Mutating a minibinder against a fungal YCII-related protein

The surface covered by the binder combined a helical stretch rich in charged residues, neighbouring strands with small and hydrophobic side chains, and loops that included the target's C-terminal tail. The target was a YCII-related domain-containing protein from Helotiales, possibly one domain of it, and the binder was a helical protein of 88 residues. All structures and effects here were predicted, not measured, and real binding may differ.

Target sequence: MAEQDASPLRKFESSKMQLEWIVLVEDFPGKELERLDVRHKHVEHVEPRLDPETGVYKMGGIFLHEAPKEGEAMKIRDVASVIKANSAEEALEEVKLDPYYTHGIWDPSTIKIFPFICAVRNPGGYHVRKP

Starting binder: MSAEERRLRYMRRLYSRIRRELLEIVLRGGSIDELSEEEREFYELFRSGSKEDEILSYLLEELEEIEAFINSGATSEERWQFAAFLLF

Folding the sequences together gives this model.
Amino acid sequence: MAEQDASPLRKFESSKMQLEWIVLVEDFPGKELERLDVRHKHVEHVEPRLDPETGVYKMGGIFLHEAPKEGEAMKIRDVASVIKANSAEEALEEVKLDPYYTHGIWDPSTIKIFPFICAVRNPGGYHVRKP
Amino acid sequence: MSAEERRLRYMRRLYSRIRRELLEIVLRGGSIDELSEEEREFYELFRSGSKEDEILSYLLEELEEIEAFINSGATSEERWQFAAFLLF
Repeated sequence: MAEQDASPLRKFESSKMQLEWIVLVEDFPGKELERLDVRHKHVEHVEPRLDPETGVYKMGGIFLHEAPKEGEAMKIRDVASVIKANSAEEALEEVKLDPYYTHGIWDPSTIKIFPFICAVRNPGGYHVRKP
Repeated sequence: MSAEERRLRYMRRLYSRIRRELLEIVLRGGSIDELSEEEREFYELFRSGSKEDEILSYLLEELEEIEAFINSGATSEERWQFAAFLLF
């Protein structure tokens, strides 16, 4: 027997759905070498968070000041991600745990967090090797 | 700065340089043979100097993973995604 609510606009219930949050963050200027020094800690931090079942990262990548141009270095801002969390405060706390944040690479004044409801998610992206 | 600290800083700069060159090869779909003689010398210098340090050894493993990816025959989409992860 179907128990589905017939209404096309179901009431949102936080206990049944964990929200996702778009997170944007940029680097302090001149931190390129320091960022590279820290990156191994960042990768160690992020890898368990990529787990499809338990991980909070649903998307991660780099956003730019402008579209890439052939033959020119990319003008990187830094991370754009989608993080599972119950609130914007929880999403911010996740950002603050990142080694890029704790080592002064990310500029806290640039952090933007927006609630997000994912309508489409296609498979893709780099896959950590898990034979 | 101590001599050991100076050596580690130099090794990390070699790493950064080699990593950037490998990333460019990934992006263009090239071969590891496209490294210049100078870049190959930097890579060998980094390899020989990294075995004494846990962090440098980890970084060497990353470079070797990138090299293996270059040799894997990945598609353009796979290369772009891998390169994006290297920047992430």

Each round was compared with the baseline, the best design up to that point. Round 1 changed Glu24 to Gln in the binder's first helix, where the glutamate had no stable contact with the target. The predicted verdict was unchanged binding. Glutamine found no partner either, so the charge here probably mattered little. Glu24 stayed.

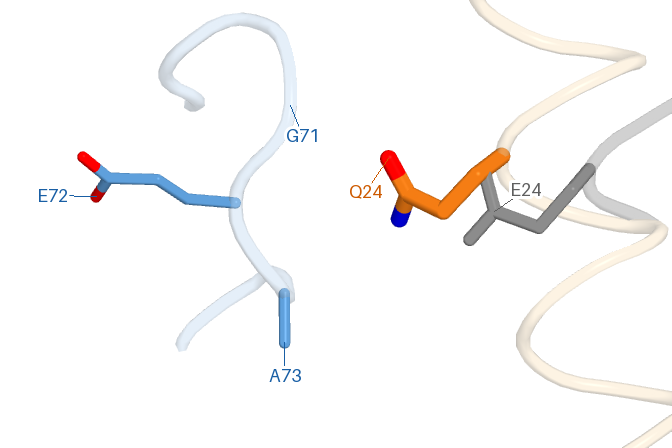
Glu24 to Gln with target Gly71, Glu72 and Ala73, showing the old side chain in gray, the new one in orange and the target's residues in blue. These views use one predicted model apiece and draw its polar contacts as dashes; the text follows the consensus of the predictions, so the two can differ.

Round 2 changed Leu86 to Met and Leu87 to Gln in helix 4. Their backbones hydrogen-bonded to target Arg39 and Arg35, respectively, and Leu87 lay against target Ile62, Met74 and Ile76. With this pair, the binder was predicted to hold the target more firmly. Both backbone bonds survived, and flexible Met86 added packing against Arg39. Gln87 gave up Met74, which the binder's Trp80 picked up. The extra packing may have helped, though neither mutation could be credited alone. Both entered the baseline.

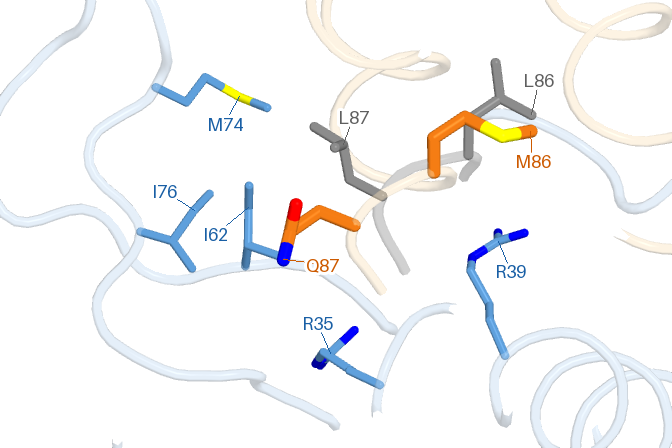
Leu86 to Met and Leu87 to Gln, with target Arg35, Arg39, Ile62, Met74 and Ile76.

Round 3 changed Arg12 to His in helix 1 and Phe82 to Met in helix 4. Arg12 had formed a salt bridge with target Asp37, and Phe82 had rested on target Tyr126. In this variant, predicted recognition of the target was intact. His12 hydrogen-bonded to Asp37 and Met82 still met Tyr126, apparently adequate substitutes. The baseline stood.

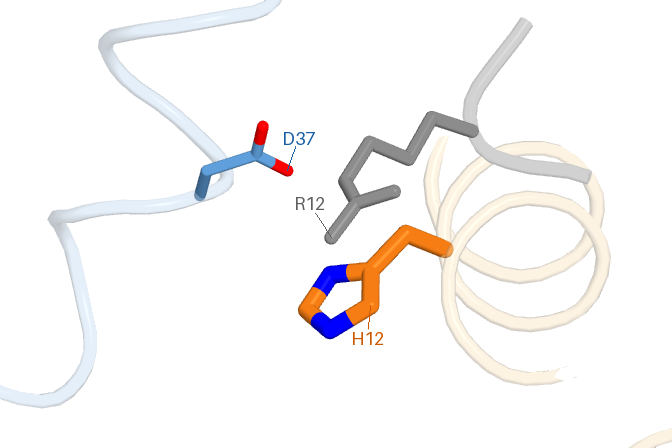
Arg12 to His, with target Asp37.

Round 4 changed Leu59 to Lys in helix 3, where the leucine only grazed target Leu36 and Asp37. The computed verdict was improved binding. Lys59 lay along Asp37, formed a salt bridge with it and hydrogen-bonded to the backbone of Leu36. A long, positive side chain seemed to suit this acidic spot better than a hydrocarbon, and Lys59 was kept.

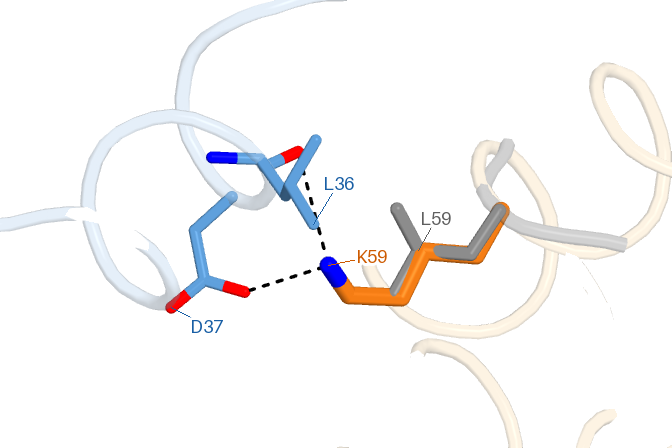
Leu59 to Lys, with target Leu36 and Asp37.

Round 5 changed Tyr58 to His in helix 3 and Phe85 to Trp in helix 4. Tyr58 had leaned on target His40, while Phe85 touched target Tyr126 and Val128 and bonded to Arg39 through its backbone. With these mutations, the modelled binder held the target more firmly. His58 stayed on His40. Trp85 left Val128 but kept its other partners and reached target Val43, Glu47, Leu50 and His127. The larger ring, spanning helix and tail, was the likelier cause, although it was not tested alone. Both were carried forward.

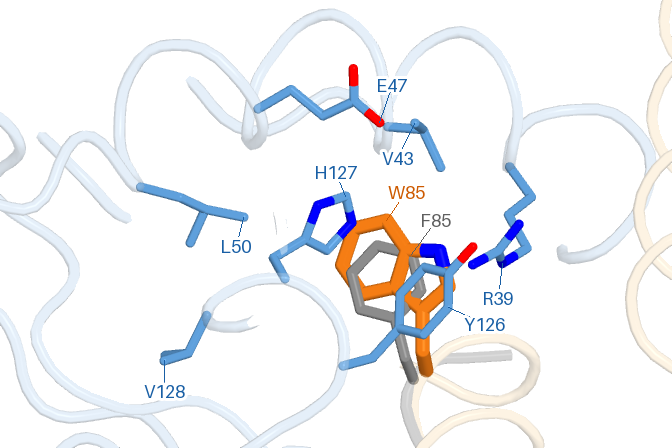
Phe85 to Trp, with target Arg39, Val43, Glu47, Leu50, Tyr126, His127 and Val128.

Round 6 changed Lys59 to Arg and the terminal Phe88 to Lys. Lys59 had engaged target Leu36 and Asp37, and Phe88 had nestled against target Val46, Gly60, Gly61 and Val79. Recognition was predicted to be poorer. Arg59 retained only the salt bridge to Asp37. Lys88 hydrogen-bonded to target His42 but lost Val46 and Gly61, suggesting that a charged chain filled this largely nonpolar site less well than a ring. Either mutation could have been responsible, and neither was kept.

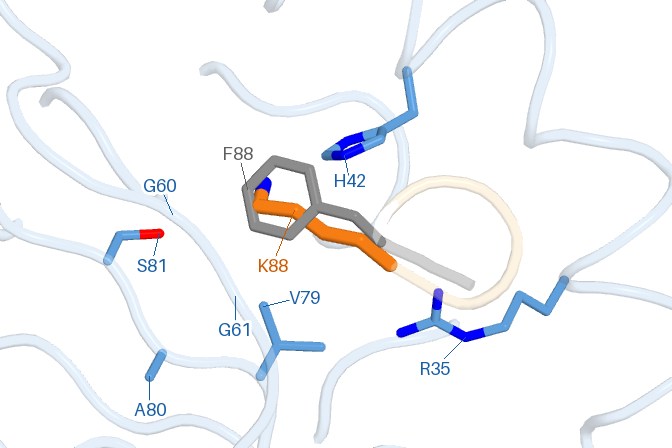
Phe88 to Lys, with target Arg35, His42, Gly60, Gly61 and Val79.

Round 7 changed Arg12 to Tyr and Met86 to Phe, replacing a salt bridge partner of target Asp37 and a backbone partner of target Arg39. The predicted verdict was reduced binding. Tyr12 hydrogen-bonded to Asp37 and packed against it, while Phe86 kept the backbone bond. Since His12 had been tolerated without a salt bridge, the contacts offered no clear explanation. The pair was dropped.

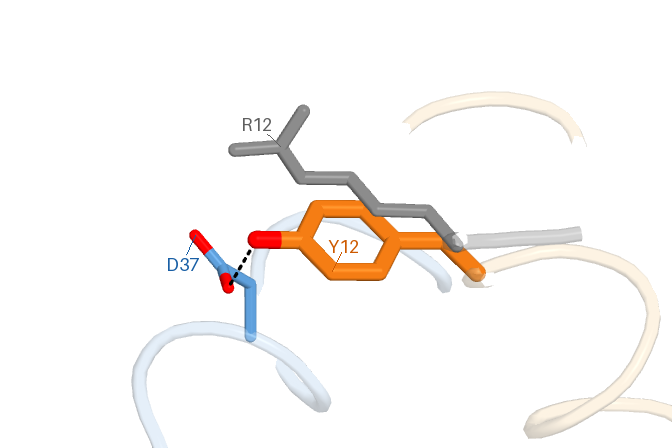
Arg12 to Tyr, with target Asp37.

Round 8 changed Glu62 to Trp in helix 3 and Trp85 to Asn. Glu62 had formed a salt bridge with target Arg39, and Trp85 had spanned the target's helix and tail. With this pair, the binder was expected to hold the target far less firmly. It shifted position, and several contacts with target Gly125 and Tyr126 disappeared. Trp62 met target His40 and Pro131, while Asn85 packed only against Val128. Losing both a charge pair and a broad ring probably unseated the binder. The baseline remained.

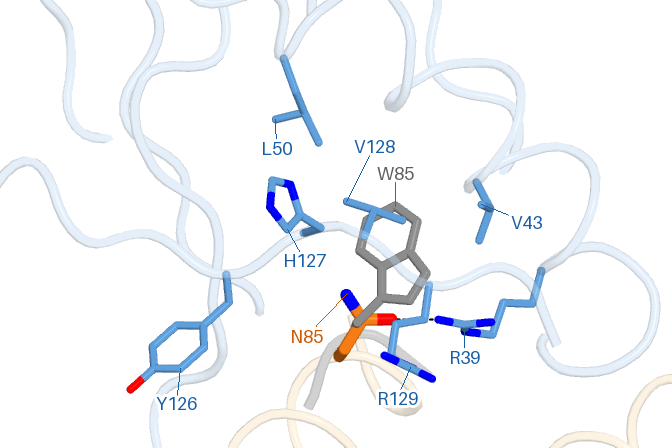
Trp85 to Asn, with target Arg39, Val43, Leu50, Tyr126, His127 and Val128.

Round 9 changed Arg7 to Phe and Tyr15 to His, both in helix 1. Arg7 had no lasting target contact, and Tyr15 sat against target Leu36. In this variant, computed recognition was better. Phe7 remained uninvolved and His15 still touched Leu36. Elsewhere, the binder's Trp80 reached target Pro68 and its Phe88 regained target Tyr57, but the mutated residues' own contacts did not explain the gain. Both joined the baseline.

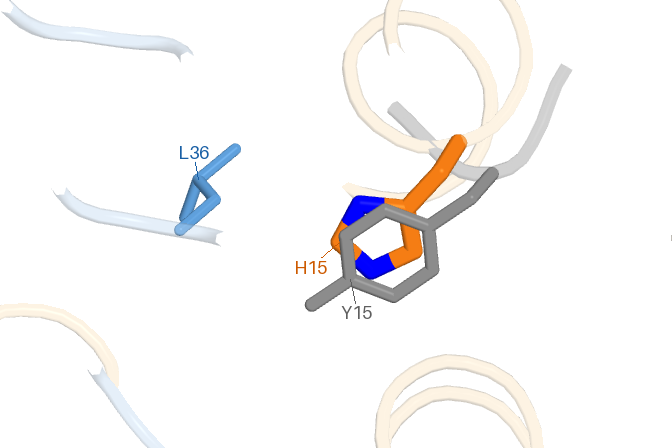
Tyr15 to His, with target Leu36.

Round 10 changed Gln81 to Arg and Phe82 to Lys in helix 4, at positions that rested on target Gly125 and Tyr126, respectively. The modelled verdict was unchanged binding. Arg81 moved onto Tyr126, Lys82 merely brushed target Arg129, and the binder's Glu65 lost its hydrogen bond to Tyr126. This edge of the interface appeared forgiving. Neither mutation was adopted.

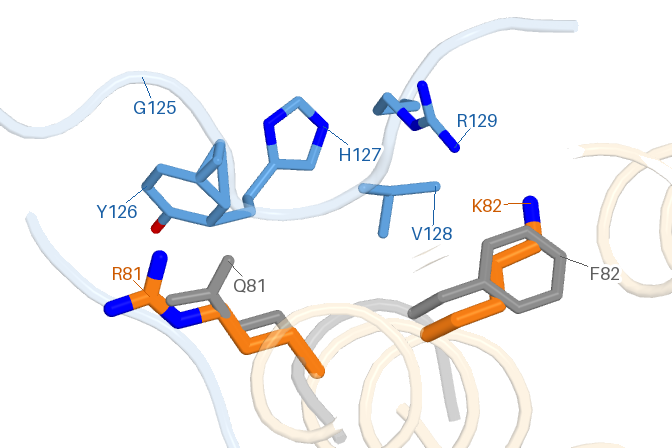
Gln81 to Arg and Phe82 to Lys, with target Gly125, Tyr126 and Arg129.

Round 11 changed Gln81 to Leu and Trp85 to Ile, removing the side chain beside target Gly125 and the ring between the target's helix and tail. The binder was predicted to hold the target much less firmly. Leu81 hardly reached the tail, and Ile85 kept Tyr126 and the backbone bond to Arg39 but lost Val43, Glu47, Leu50 and His127. Position 81 had already tolerated a change, so isoleucine's shorter reach was the likelier problem. Both were discarded.

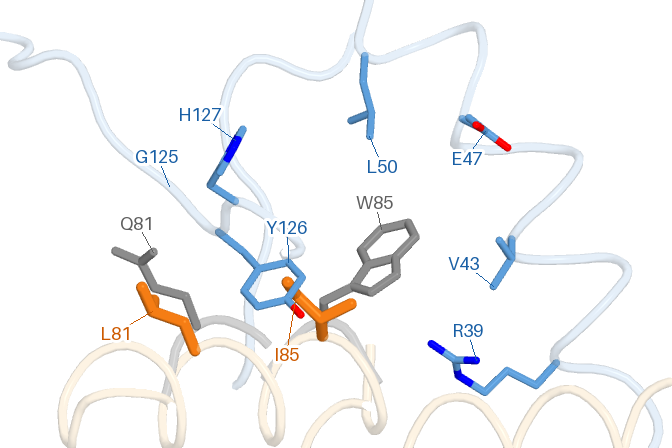
Gln81 to Leu and Trp85 to Ile, with target Val43, Glu47, Leu50, Gly125, Tyr126 and His127.

Round 12 changed Phe88 to Tyr. The phenylalanine lay against target Tyr57, Gly60, Gly61 and Val79, with backbone bonds to His42 and Tyr100. In the Tyr88 variant, predicted recognition was intact. The ring stayed on the glycines and Val79, left Tyr57 and gained a hydrogen bond to target Ser81, while its backbone traded Tyr100 for Arg35. The site seemed to accept either ring, and Phe88 stayed.

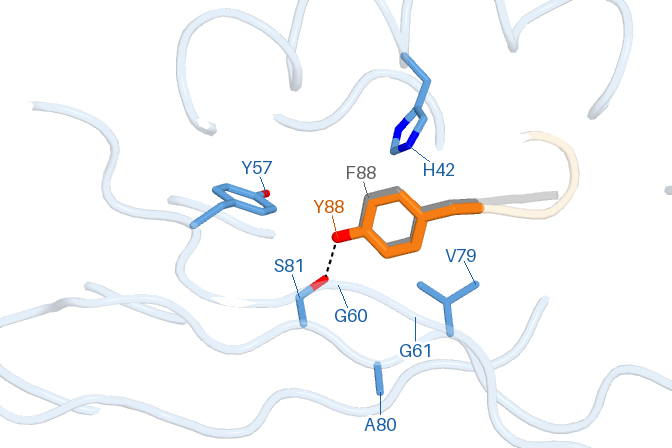
Phe88 to Tyr, with target His42, Tyr57, Gly60, Gly61, Val79 and Ser81.

Round 13 changed Ala84 to Pro in helix 4 and Phe88 to Arg. Ala84 had touched target Ile62, and Phe88 had covered the target's strand glycines. The computed verdict was sharply reduced binding, and the binder could not be placed reliably, so no new contacts could be read. Proline may have distorted the helix, and arginine may have fitted the ring's site poorly. The baseline was retained.

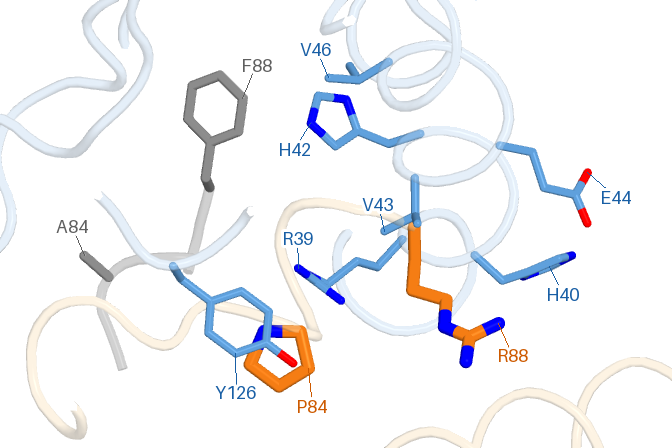
Ala84 to Pro and Phe88 to Arg, laid onto the earlier design's pose, with target Arg39, His40, His42, Val43 and Val46.

Round 14 changed Arg19 to Gln in helix 1 and Lys59 back to Leu. Arg19 had lain on target Leu36, near the like charge of target Arg39, and Lys59 had bonded to Leu36 and Asp37. With this pair, the modelled binder held the target far less firmly. Gln19 scarcely met Leu36, and Leu59 packed there without any polar bonds. This agreed with round 4 on the value of lysine, though the lost Arg19 packing may have contributed. Neither was kept.

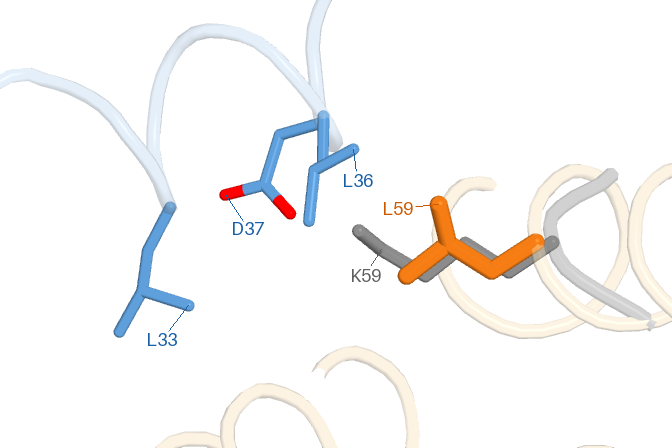
Lys59 to Leu, with target Leu33, Leu36 and Asp37.

Round 15 changed Arg13 to Lys in helix 1, where the arginine only skimmed target Leu33. Recognition was expected to remain intact. Lysine kept the charge and the same faint contact, so presumably little had changed. Arg13 stayed.

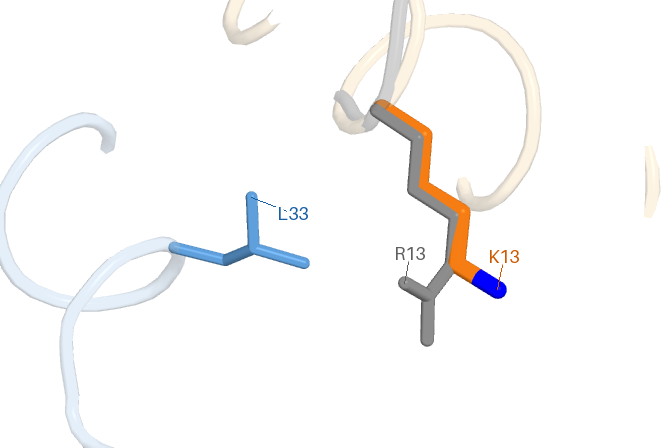
Arg13 to Lys, with target Leu33.

Round 16 changed Phe69 to Trp in helix 3 and Phe82 to Tyr. Both phenylalanines had rested on target Tyr126. The predicted verdict was unchanged binding. Trp69 moved to target Pro131, Tyr82 had no stable partner, and the binder's Glu65 again lost its bond to Tyr126, suggesting that these contacts were dispensable. The baseline stood.

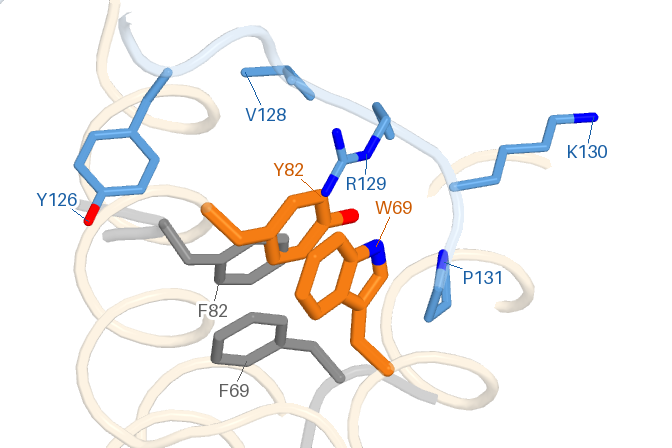
Phe69 to Trp and Phe82 to Tyr, with target Tyr126 and Pro131.

The best design was the round 9 baseline, carrying Phe7, His15, His58, Lys59, Trp85, Met86 and Gln87. It was predicted to bind far better than the start, with a confidently modelled interface.

Final binder: MSAEERFLRYMRRLHSRIRRELLEIVLRGGSIDELSEEEREFYELFRSGSKEDEILSHKLEELEEIEAFINSGATSEERWQFAAWMQF

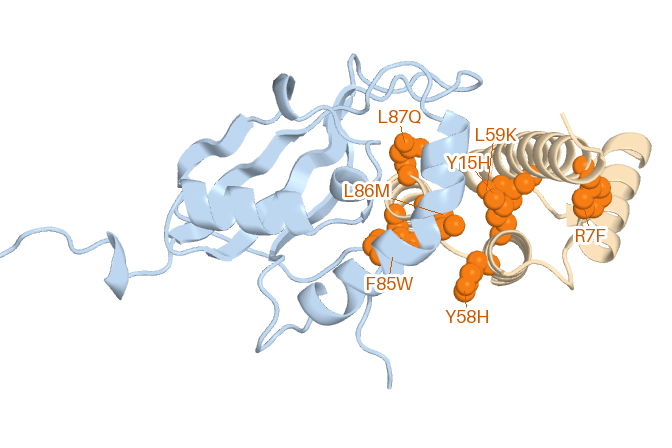
The final complex, with the target in pale blue, the binder in pale orange and side chains that differ from the start as orange spheres.

The predictions favored an interface built on the binder's C-terminal residues: a large aromatic at 85 reaching from target Val43 and Leu50 to Tyr126, Phe or Tyr at 88 over the target's strand glycines and Val79, and backbone bonds from this stretch to target Arg35, Arg39 and His42. Met86 and Gln87 were favored as a pair. Along the target's helix, the clearest preference was lysine at binder position 59, facing Asp37. The best design also retained Glu62 opposite target Arg39 and Arg19 on target Leu36, though neither was tested alone. Binder positions 13, 24, 69, 81 and 82 appeared more tolerant. The changes to avoid, all judged within paired mutations, were Asn or Ile at 85, a positive side chain at 88, proline at 84, loss of Lys59 or Glu62, and Tyr12 together with Phe86.